# Designing a minibinder against TsaE

How can a small protein grip a surface where exposed backbone, oily side chains and charged groups lie side by side? Each needs a different partner, and covering a polar group means replacing the water around it. That is the problem at this site on the tRNA threonylcarbamoyladenosine biosynthesis protein TsaE from Alphaproteobacteria.

Target sequence: MVLSSSHRCSDLAATGSLAAAVAEHLKIGDVVLLDGPIGAGKTHFVSALAAALGSSDQVTSPTYTIMHYYEASAGQLLHVDAYRLSGIGEYRDLGMDELAPEAITAVEWGERVAGAHPEHLSLRFAFVAGDDDARSVTIKASGSRWQSVVGTTQEAT

Starting binder, 63 residues: HETNFEKLRRLAKEIAERLASENGIEIDVYETPDIVSFTFKNGLHILVKDPGGKARLKIILLP

Here is the predicted structure of the unmutated complex.
């Protein structure tokens, strides 16, 4: 099944449904980068993604947690919040070269470290003018792994 | 026959040693049969736990 490149999520439940849809395409070694302003839904997406991949663990405040590596039914999950990282060097110092190939990796504020992962799925979250509950999510593929997974944007008129 | 906890403990030690060496920071190590913790003087913590047989590794920075 192909993912649309543009989504309007009417609320947090819709964001969770998108996370479940993305989870269907994920395999060990895959990387998802998450970007967008504070409060736009990145951490909720990761929590829903982890649940969809069979984790019983709760994703807590990302402000204090830089990295969390844990087991789920689908394999190891690796959650990184790159907000406080200065760049790819500090990112690699977290053991990413050893851990990421064996996990499904989700990186919040991932644009800062995108160069470490030439093949990745990128999600950009944005607020929707005039609708405090809605979020816009743009999905972009990077690398041949993802080119066939992300399709043409479907827009409602 | 390395368990997930033993694997994560080994990796956490490697990460802790790398970060401590690169930044010149002292670390305190706390270890029990199902927890390993590396506490850095700058507020960084690397933690491995095995709650219910599901080993996990966390890296946190406390204010």
């Amino acid at each position: 099944m192909v993912l649309s490149s543009s989504h309007r999520c009417s609320d947090l439940a819709a964001t969770g449904s998108l996370a479940a849809a993305v989870a269907e395409h994920l395999k060990i070694g895959d990387v998802v980068l998450l970007d967008g302003p504070i409060g736009a839904g990145k951490t909720h997406f990761v929590s829903a993604l982890a649940a969809a991949l069979g984790s019983s663990d709760q994703v807590t405040s990302p402000t204090y947690t830089i990295m969390h590596y844990y087991e789920a039914s689908a394999g190891q999950l690796l959650h990184v919040d790159a907000y406080r990282l200065s760049g790819i060097g500090e990112y690699r110092d977290l053991g990413m070269d050893e851990l990421a190939p064996e996990a499904i990796t989700a990186v919040e504020w991932g644009e800062r470290v995108a160069g470490a992962h030439p093949e990745h799925l990128s999600l950009r979250f944005a607020f929707v003018a005039g609708d405090d509950d809605a979020r816009s999510v743009t999905i972009k593929a990077s690398g041949s792994r993802w080119q066939s997974v992300v399709g043409t944007t479907q827009e409602a008129t | 026959h390395e368990t997930n906890f033993e694997k994560l403990r080994r990796l956490a030690k490697e990460i802790a040693e790398r970060l401590a060496s690169e930044n010149g920071i002292e670390i305190d190590v706390y270890e029990t049969p199902d927890i390993v913790s590396f506490t850095f003087k700058n507020g960084l913590h690397i933690l491995v736990k095995d709650p219910g047989g599901k080993a996990r590794l966390k890296i946190i920075l406390l204010p």

All structures and outcomes here are computed predictions, untested by experiment. Mutations are always in the binder, and each candidate is compared with the baseline, the best design so far.

## 1. K7H/R18Y/K58Y

On the binder's helix, Lys7 pairs with target Glu102 and Arg18 hydrogen-bonds to target Asp93's backbone; on its third strand, Lys58 touches target His68. What does replacing all three do to affinity?

Prediction: It lowers it. No reliable binding pose emerges. Lost polar contacts may contribute, but no single mutation can be blamed.

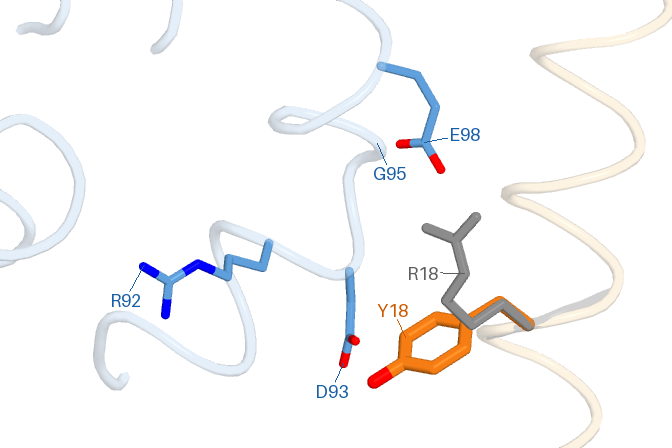
R18Y overlaid on the earlier pose near target Asp93 and Glu98, with the old side chain gray, the new orange and target residues blue. Only one of the repeated predictions is pictured each time, with dashes for its possible hydrogen bonds; the description keeps to bonds found in a majority of the models.

## 2. G53A/L61N

Binder Gly53 grazes target Glu71, while Leu61 pairs backbones with target Tyr64 and rests on Ile66. After these mutations, does the binder bind more or less avidly?

Prediction: Less avidly, it seems. Its placement becomes uncertain, perhaps because polar asparagine poorly replaces leucine against a hydrophobic neighbor.

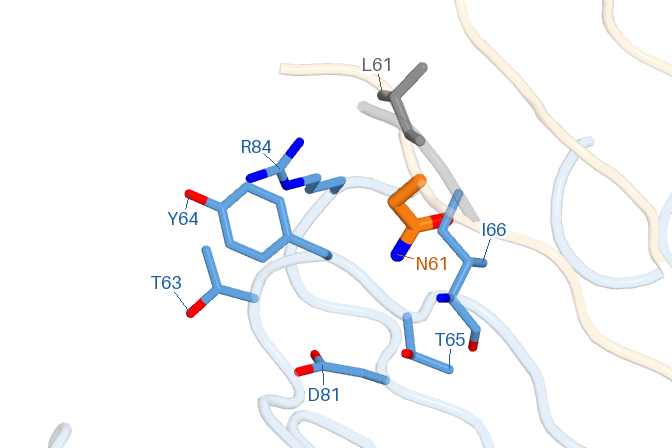
L61N overlaid on the earlier pose near target Tyr64 and Ile66.

## 3. K7I/K49R

Binder Lys7 forms a salt bridge with target Glu102; binder Lys49, on the second strand, has no steady partner. Do these mutations make the binder stickier?

Prediction: No, less sticky. No dependable pose remains. Isoleucine cannot keep the salt bridge, a possible cause.

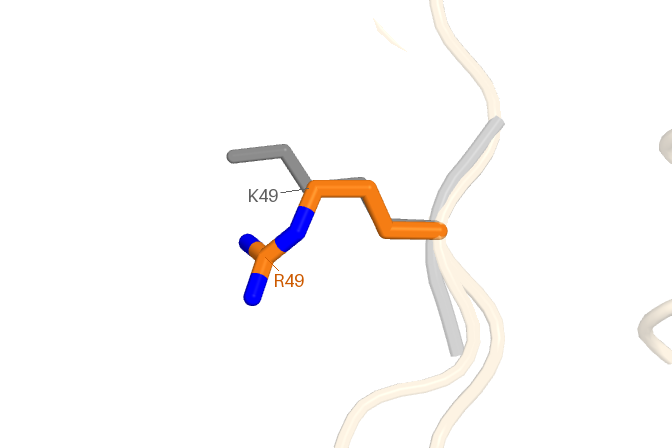
K49R overlaid on the earlier pose, with no target residue nearby.

## 4. L57P

Binder Leu57, on the third strand, lies against target Met67 and pairs backbones with Tyr69. Does proline improve binding?

Prediction: No, it makes binding worse. The pose is unresolved. Proline lacks an amide hydrogen and restricts the backbone, so it probably disrupts strand pairing.

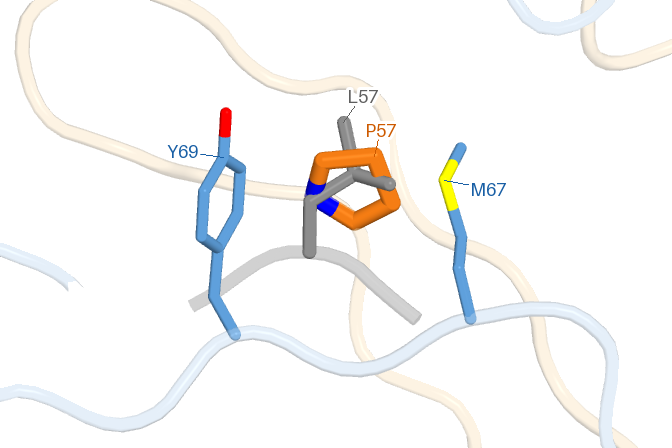
L57P beside target Met67 and Tyr69.

## 5. E22R

Glu22, on the binder's helix, sits near the likewise negative target Asp93. Is binding worse or better with arginine?

Prediction: Far better. Arg22 forms a salt bridge with Asp93, so the gain plausibly comes from exchanging repulsion for attraction. This candidate becomes the baseline.

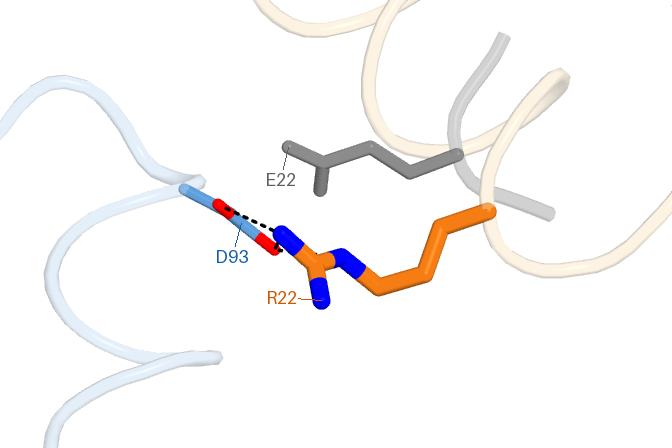
E22R beside target Asp93.

## 6. E14I/N42R

The binder's helical Glu14 lies near another acid, target Glu98, while its loop residue Asn42 has no steady partner. What do these mutations do to affinity?

Prediction: They lower it. Ile14 only brushes Glu98, Arg42 finds no lasting contact, and binder Ile60 leaves target Thr65. Any relief of repulsion appears insufficient.

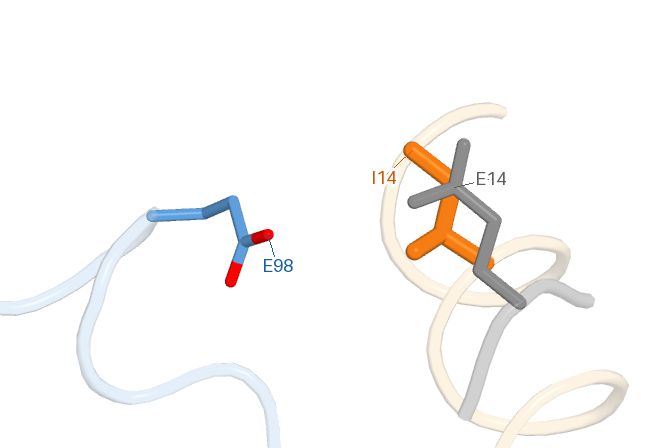
E14I beside target Glu98.

## 7. E14I/G43L

Binder Glu14 still neighbors target Glu98, and Gly43, on the binder's second strand, makes no steady contact. After these mutations, is binding more or less avid?

Prediction: Much more avid, it seems. Leu43 packs against target Asp93 and Leu94, while Ile14 skims Glu98. Since E14I also appears in the weaker candidate 6, leucine's added packing is a plausible explanation, though untested alone. Both mutations carry forward.

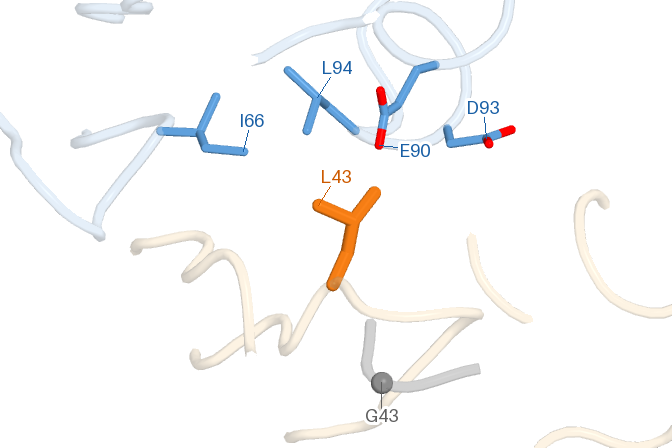
G43L near target Asp93 and Leu94, with the old binder overlaid on the new pose.

## 8. L8H

Leu8, on the binder's helix, rests against target Tyr69. Does histidine make the binder stickier?

Prediction: No, less sticky. His8 still meets Tyr69, but binder Leu11 loses target Leu99 and Glu102. The more polar ring may unsettle neighboring packing.

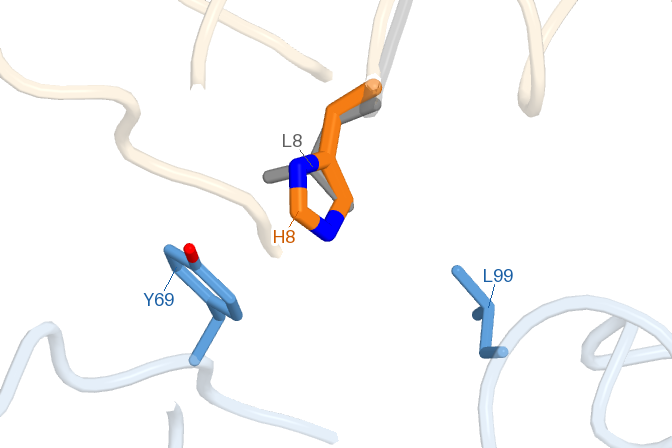
L8H beside target Tyr69 and Leu99.

## 9. P33D

Pro33 sits in a binder loop without steady target contact. Does aspartate improve binding?

Prediction: No, it is roughly neutral. Asp33 has no partner either, probably being too remote. The baseline stays.

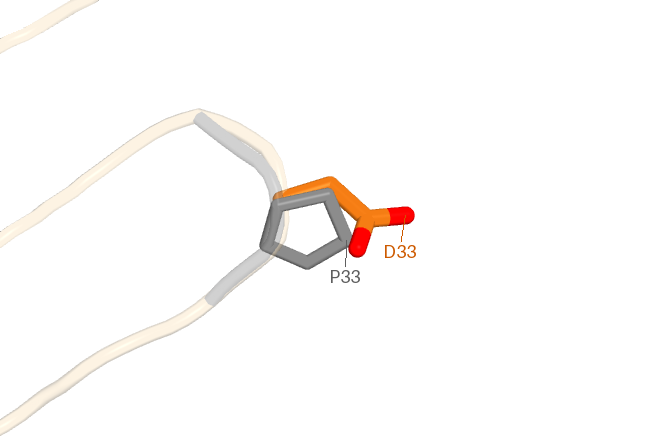
P33D, with no target residue nearby.

## 10. R22E/P33D/N42R

In the current baseline, binder Arg22 no longer holds a steady contact, Pro33 has none, and Asn42 grazes target Glu90. Is binding worse or better with these mutations?

Prediction: Better. Glu22 pairs with target Arg92, while Arg42 forms a salt bridge with target Glu90 and hydrogen-bonds to Arg84's backbone. These links may explain the gain together. Arg42 has no partner in candidate 6, so context seems to matter. All three mutations carry forward.

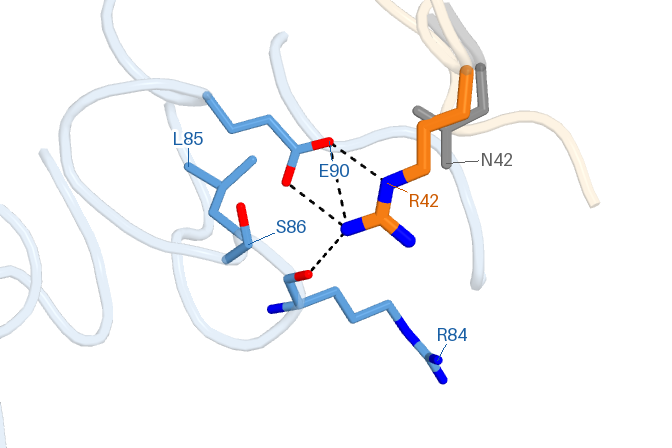
N42R beside target Arg84 and Glu90.

## 11. I15R/E22R/A55L

Binder Ile15 nestles against target Gly95, Glu98 and Leu99. Binder Glu22 pairs with target Arg92, and binder Ala55 makes a backbone hydrogen bond to target Glu71. What does replacing them do to affinity?

Prediction: It lowers it sharply. Arg15 keeps the same neighbors, Arg22 switches to Glu98, and Leu55 touches Glu71 without the hydrogen bond. Crowding a charge against Leu99 may be part of the cost.

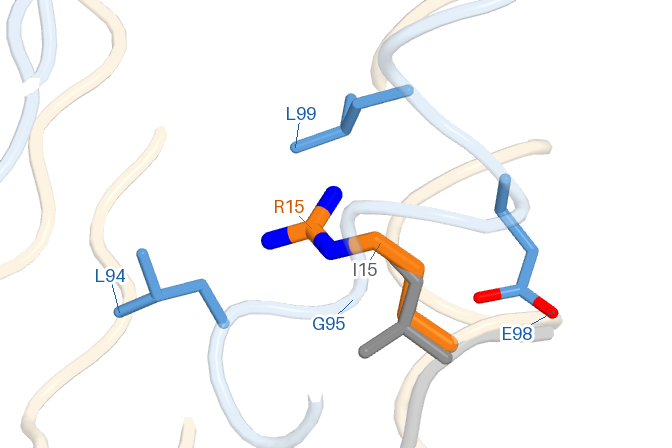
I15R beside target Gly95, Glu98 and Leu99.

## 12. E22D/K54R

Binder Glu22 pairs with target Arg92; binder Lys54 pairs with target Asp57 and touches Glu71. After these charge-preserving mutations, is binding more or less avid?

Prediction: Apparently neither. Arg54 retains both contacts, while Asp22 loses its salt bridge, suggesting that link is dispensable here. The baseline stays.

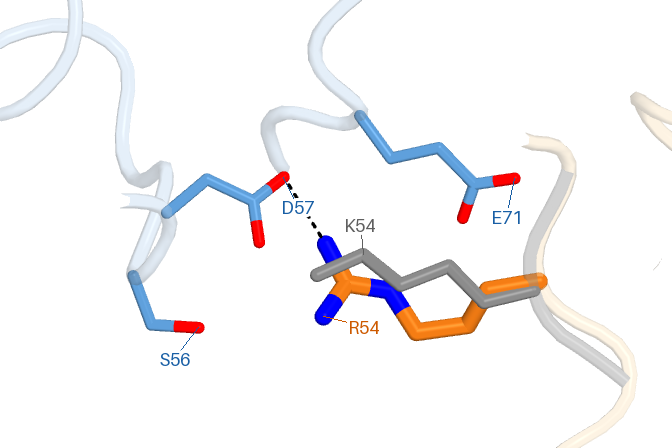
K54R beside target Asp57 and Glu71.

## 13. L8I/R42L

Binder Leu8 touches target Tyr69, and binder Arg42 holds target Glu90 and Arg84's backbone. Do these mutations make the binder stickier?

Prediction: No, far less sticky. No convincing pose remains. Leucine cannot reproduce arginine's polar bonds, and isoleucine may suit the helix less well; either could contribute.

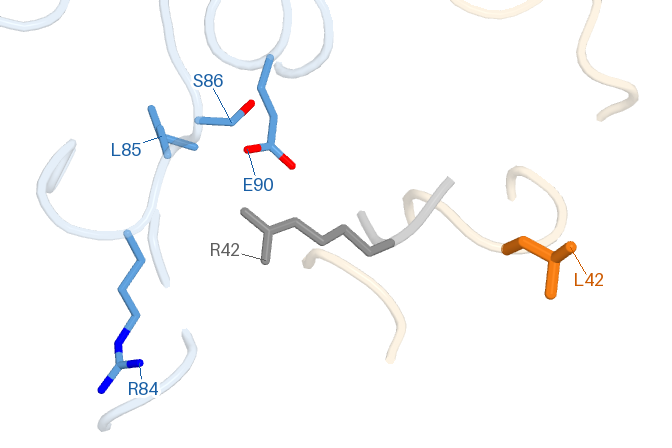
R42L overlaid on the earlier pose near target Arg84 and Glu90.

## 14. L19V/E22Y/K54M

Binder Leu19 rests on target Asp93, while binder Glu22 and Lys54 pair with target Arg92 and Asp57, respectively. Does replacing them improve binding?

Prediction: No, it makes binding much worse. Tyr22 hydrogen-bonds to Asp93, but Val19 loses contact and Met54 merely brushes target Ser56 and Glu71. Lost packing and charge pairing probably outweigh the new bond.

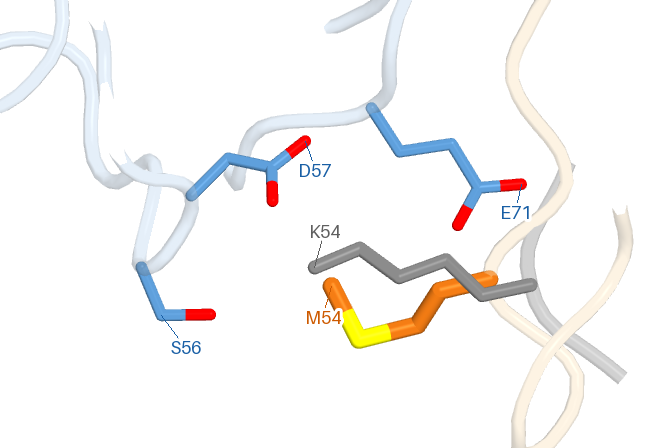
K54M beside target Ser56, Asp57 and Glu71.

## 15. L19W/I59V

Binder Leu19 touches target Asp93. Binder Ile59 pairs backbones with target Ile66 and Met67, packing against both and Leu94. Is binding worse or better with these mutations?

Prediction: Far worse. The binder has no reliable placement. Tryptophan may crowd the interface, or valine may underfill its hydrophobic patch.

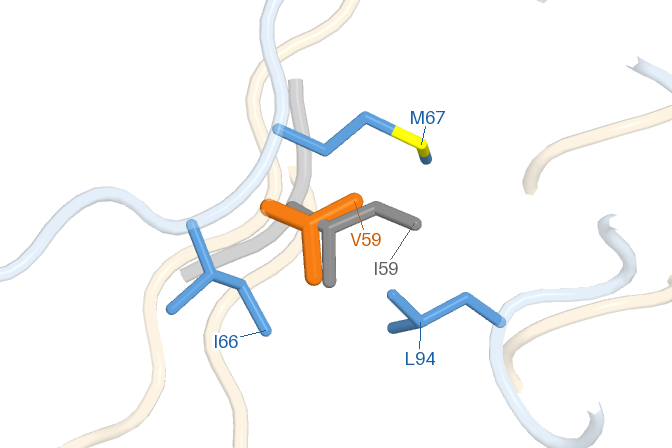
I59V beside target Ile66, Met67 and Leu94.

## 16. I15T/L57F

Binder Ile15 touches target Gly95, Glu98 and Leu99; binder Leu57 lies against target Met67, Tyr69 and Leu99. What do these mutations do to affinity?

Prediction: Nothing meaningful. Phe57 preserves leucine's packing and backbone pairing. Thr15 hydrogen-bonds to Glu98, perhaps offsetting its reduced packing. Neither mutation is kept.

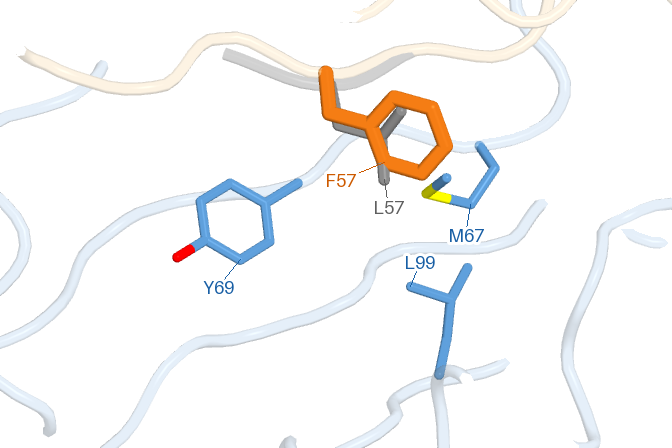
L57F beside target Met67, Tyr69 and Leu99.

## 17. I14E/F40V/A55R

Binder Ile14 grazes target Glu98, Phe40 on the first strand touches target Asp93, and Ala55 hydrogen-bonds to target Glu71. After these mutations, is binding more or less avid?

Prediction: Much less avid, it seems. Glu14 returns an acid near Glu98, and Val40 loses contact. Arg55 reaches target Gln58, His68 and Tyr70, but binder Lys54 loses target Asp57 and Glu71. Several costs may add up.

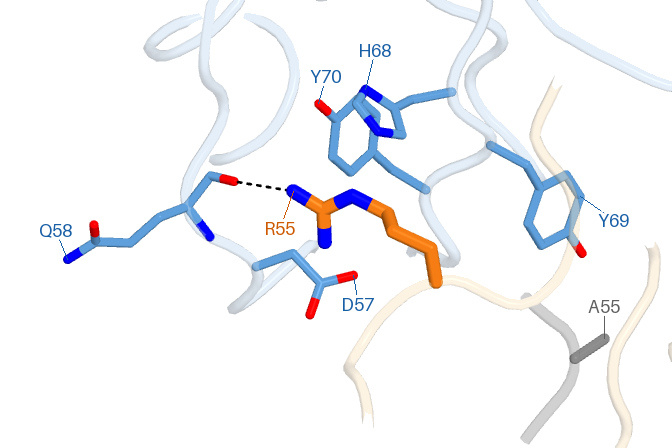
A55R near target Gln58, His68 and Tyr70, with the old binder overlaid on the new pose.

## 18. R18M

Binder Arg18 pairs with target Glu98 and hydrogen-bonds to target Arg92's backbone, despite that residue's like charge. Does methionine make the binder stickier?

Prediction: No, less sticky. Met18 keeps only the packing against Glu98, and binder Glu22 loses Arg92. Arginine's polar bonds seem worth the nearby repulsion.

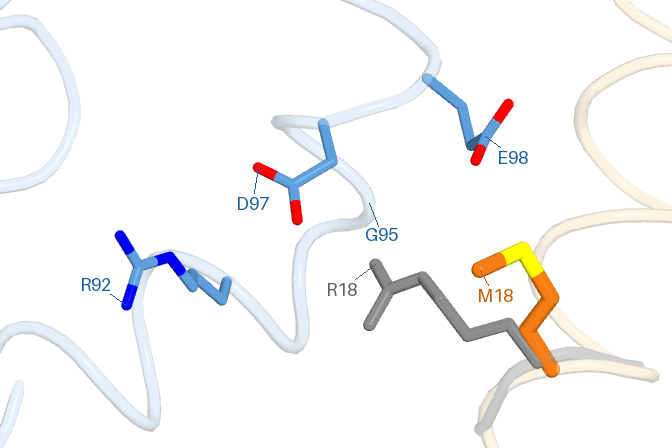
R18M beside target Arg92 and Glu98.

## 19. L11V/I59F/L61F

Binder Leu11 touches target Leu99, while binder Ile59 and Leu61 pair backbones with target Ile66, Met67 and Tyr64. Does replacing them improve binding?

Prediction: No, it makes binding worse. Val11 shifts to target Glu98. Both phenylalanines pack against the target, but binder positions 57, 59 and 61 lose their backbone bonds. The bulky rings may pry the strands apart.

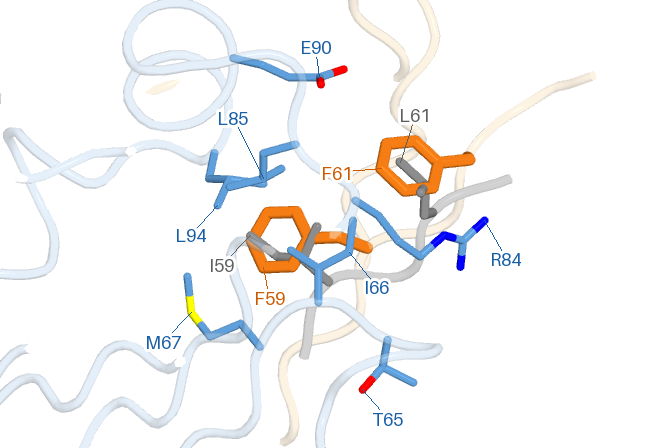
I59F/L61F beside target Ile66, Met67, Arg84 and Leu94.

## What this target wants

The best design is candidate 10, predicted to bind far better than the start. It carries E14I/P33D/N42R/G43L, with position 22 back at glutamate.

Final sequence: HETNFEKLRRLAKIIAERLASENGIEIDVYETDDIVSFTFKRLLHILVKDPGGKARLKIILLP

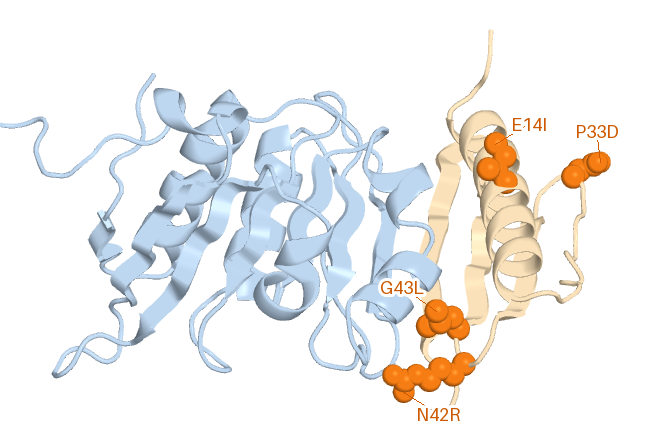
The final complex, with the target pale blue, the binder pale orange and side chains differing from the start as orange spheres.

The predictions favor a binder strand whose positions 57, 59 and 61 pair with the target backbone between Tyr64 and Tyr69. Hydrophobic side chains suit it: leucine or possibly phenylalanine at 57, isoleucine at 59 and leucine at 61. Binder Leu8, Leu11, Ile15, Leu19, Phe40 and Leu43 extend the packing.

Around this core, they favor positive side chains that reach target acids: binder Lys7 to Glu102, Arg18 to Glu98, Arg42 to Glu90 and lysine or arginine at 54 to Asp57. The preferred charge at binder position 22 appears to depend on whether it faces target Asp93 or Arg92.

In the binder, the predictions argue against proline at 57, histidine at 8 and methionine at 18. Less certainly, because those mutations come in groups, they also discourage charge at 15, resizing Ile59, polar or bulky replacements for Leu61, and removing the positive charges at 7, 42 and 54.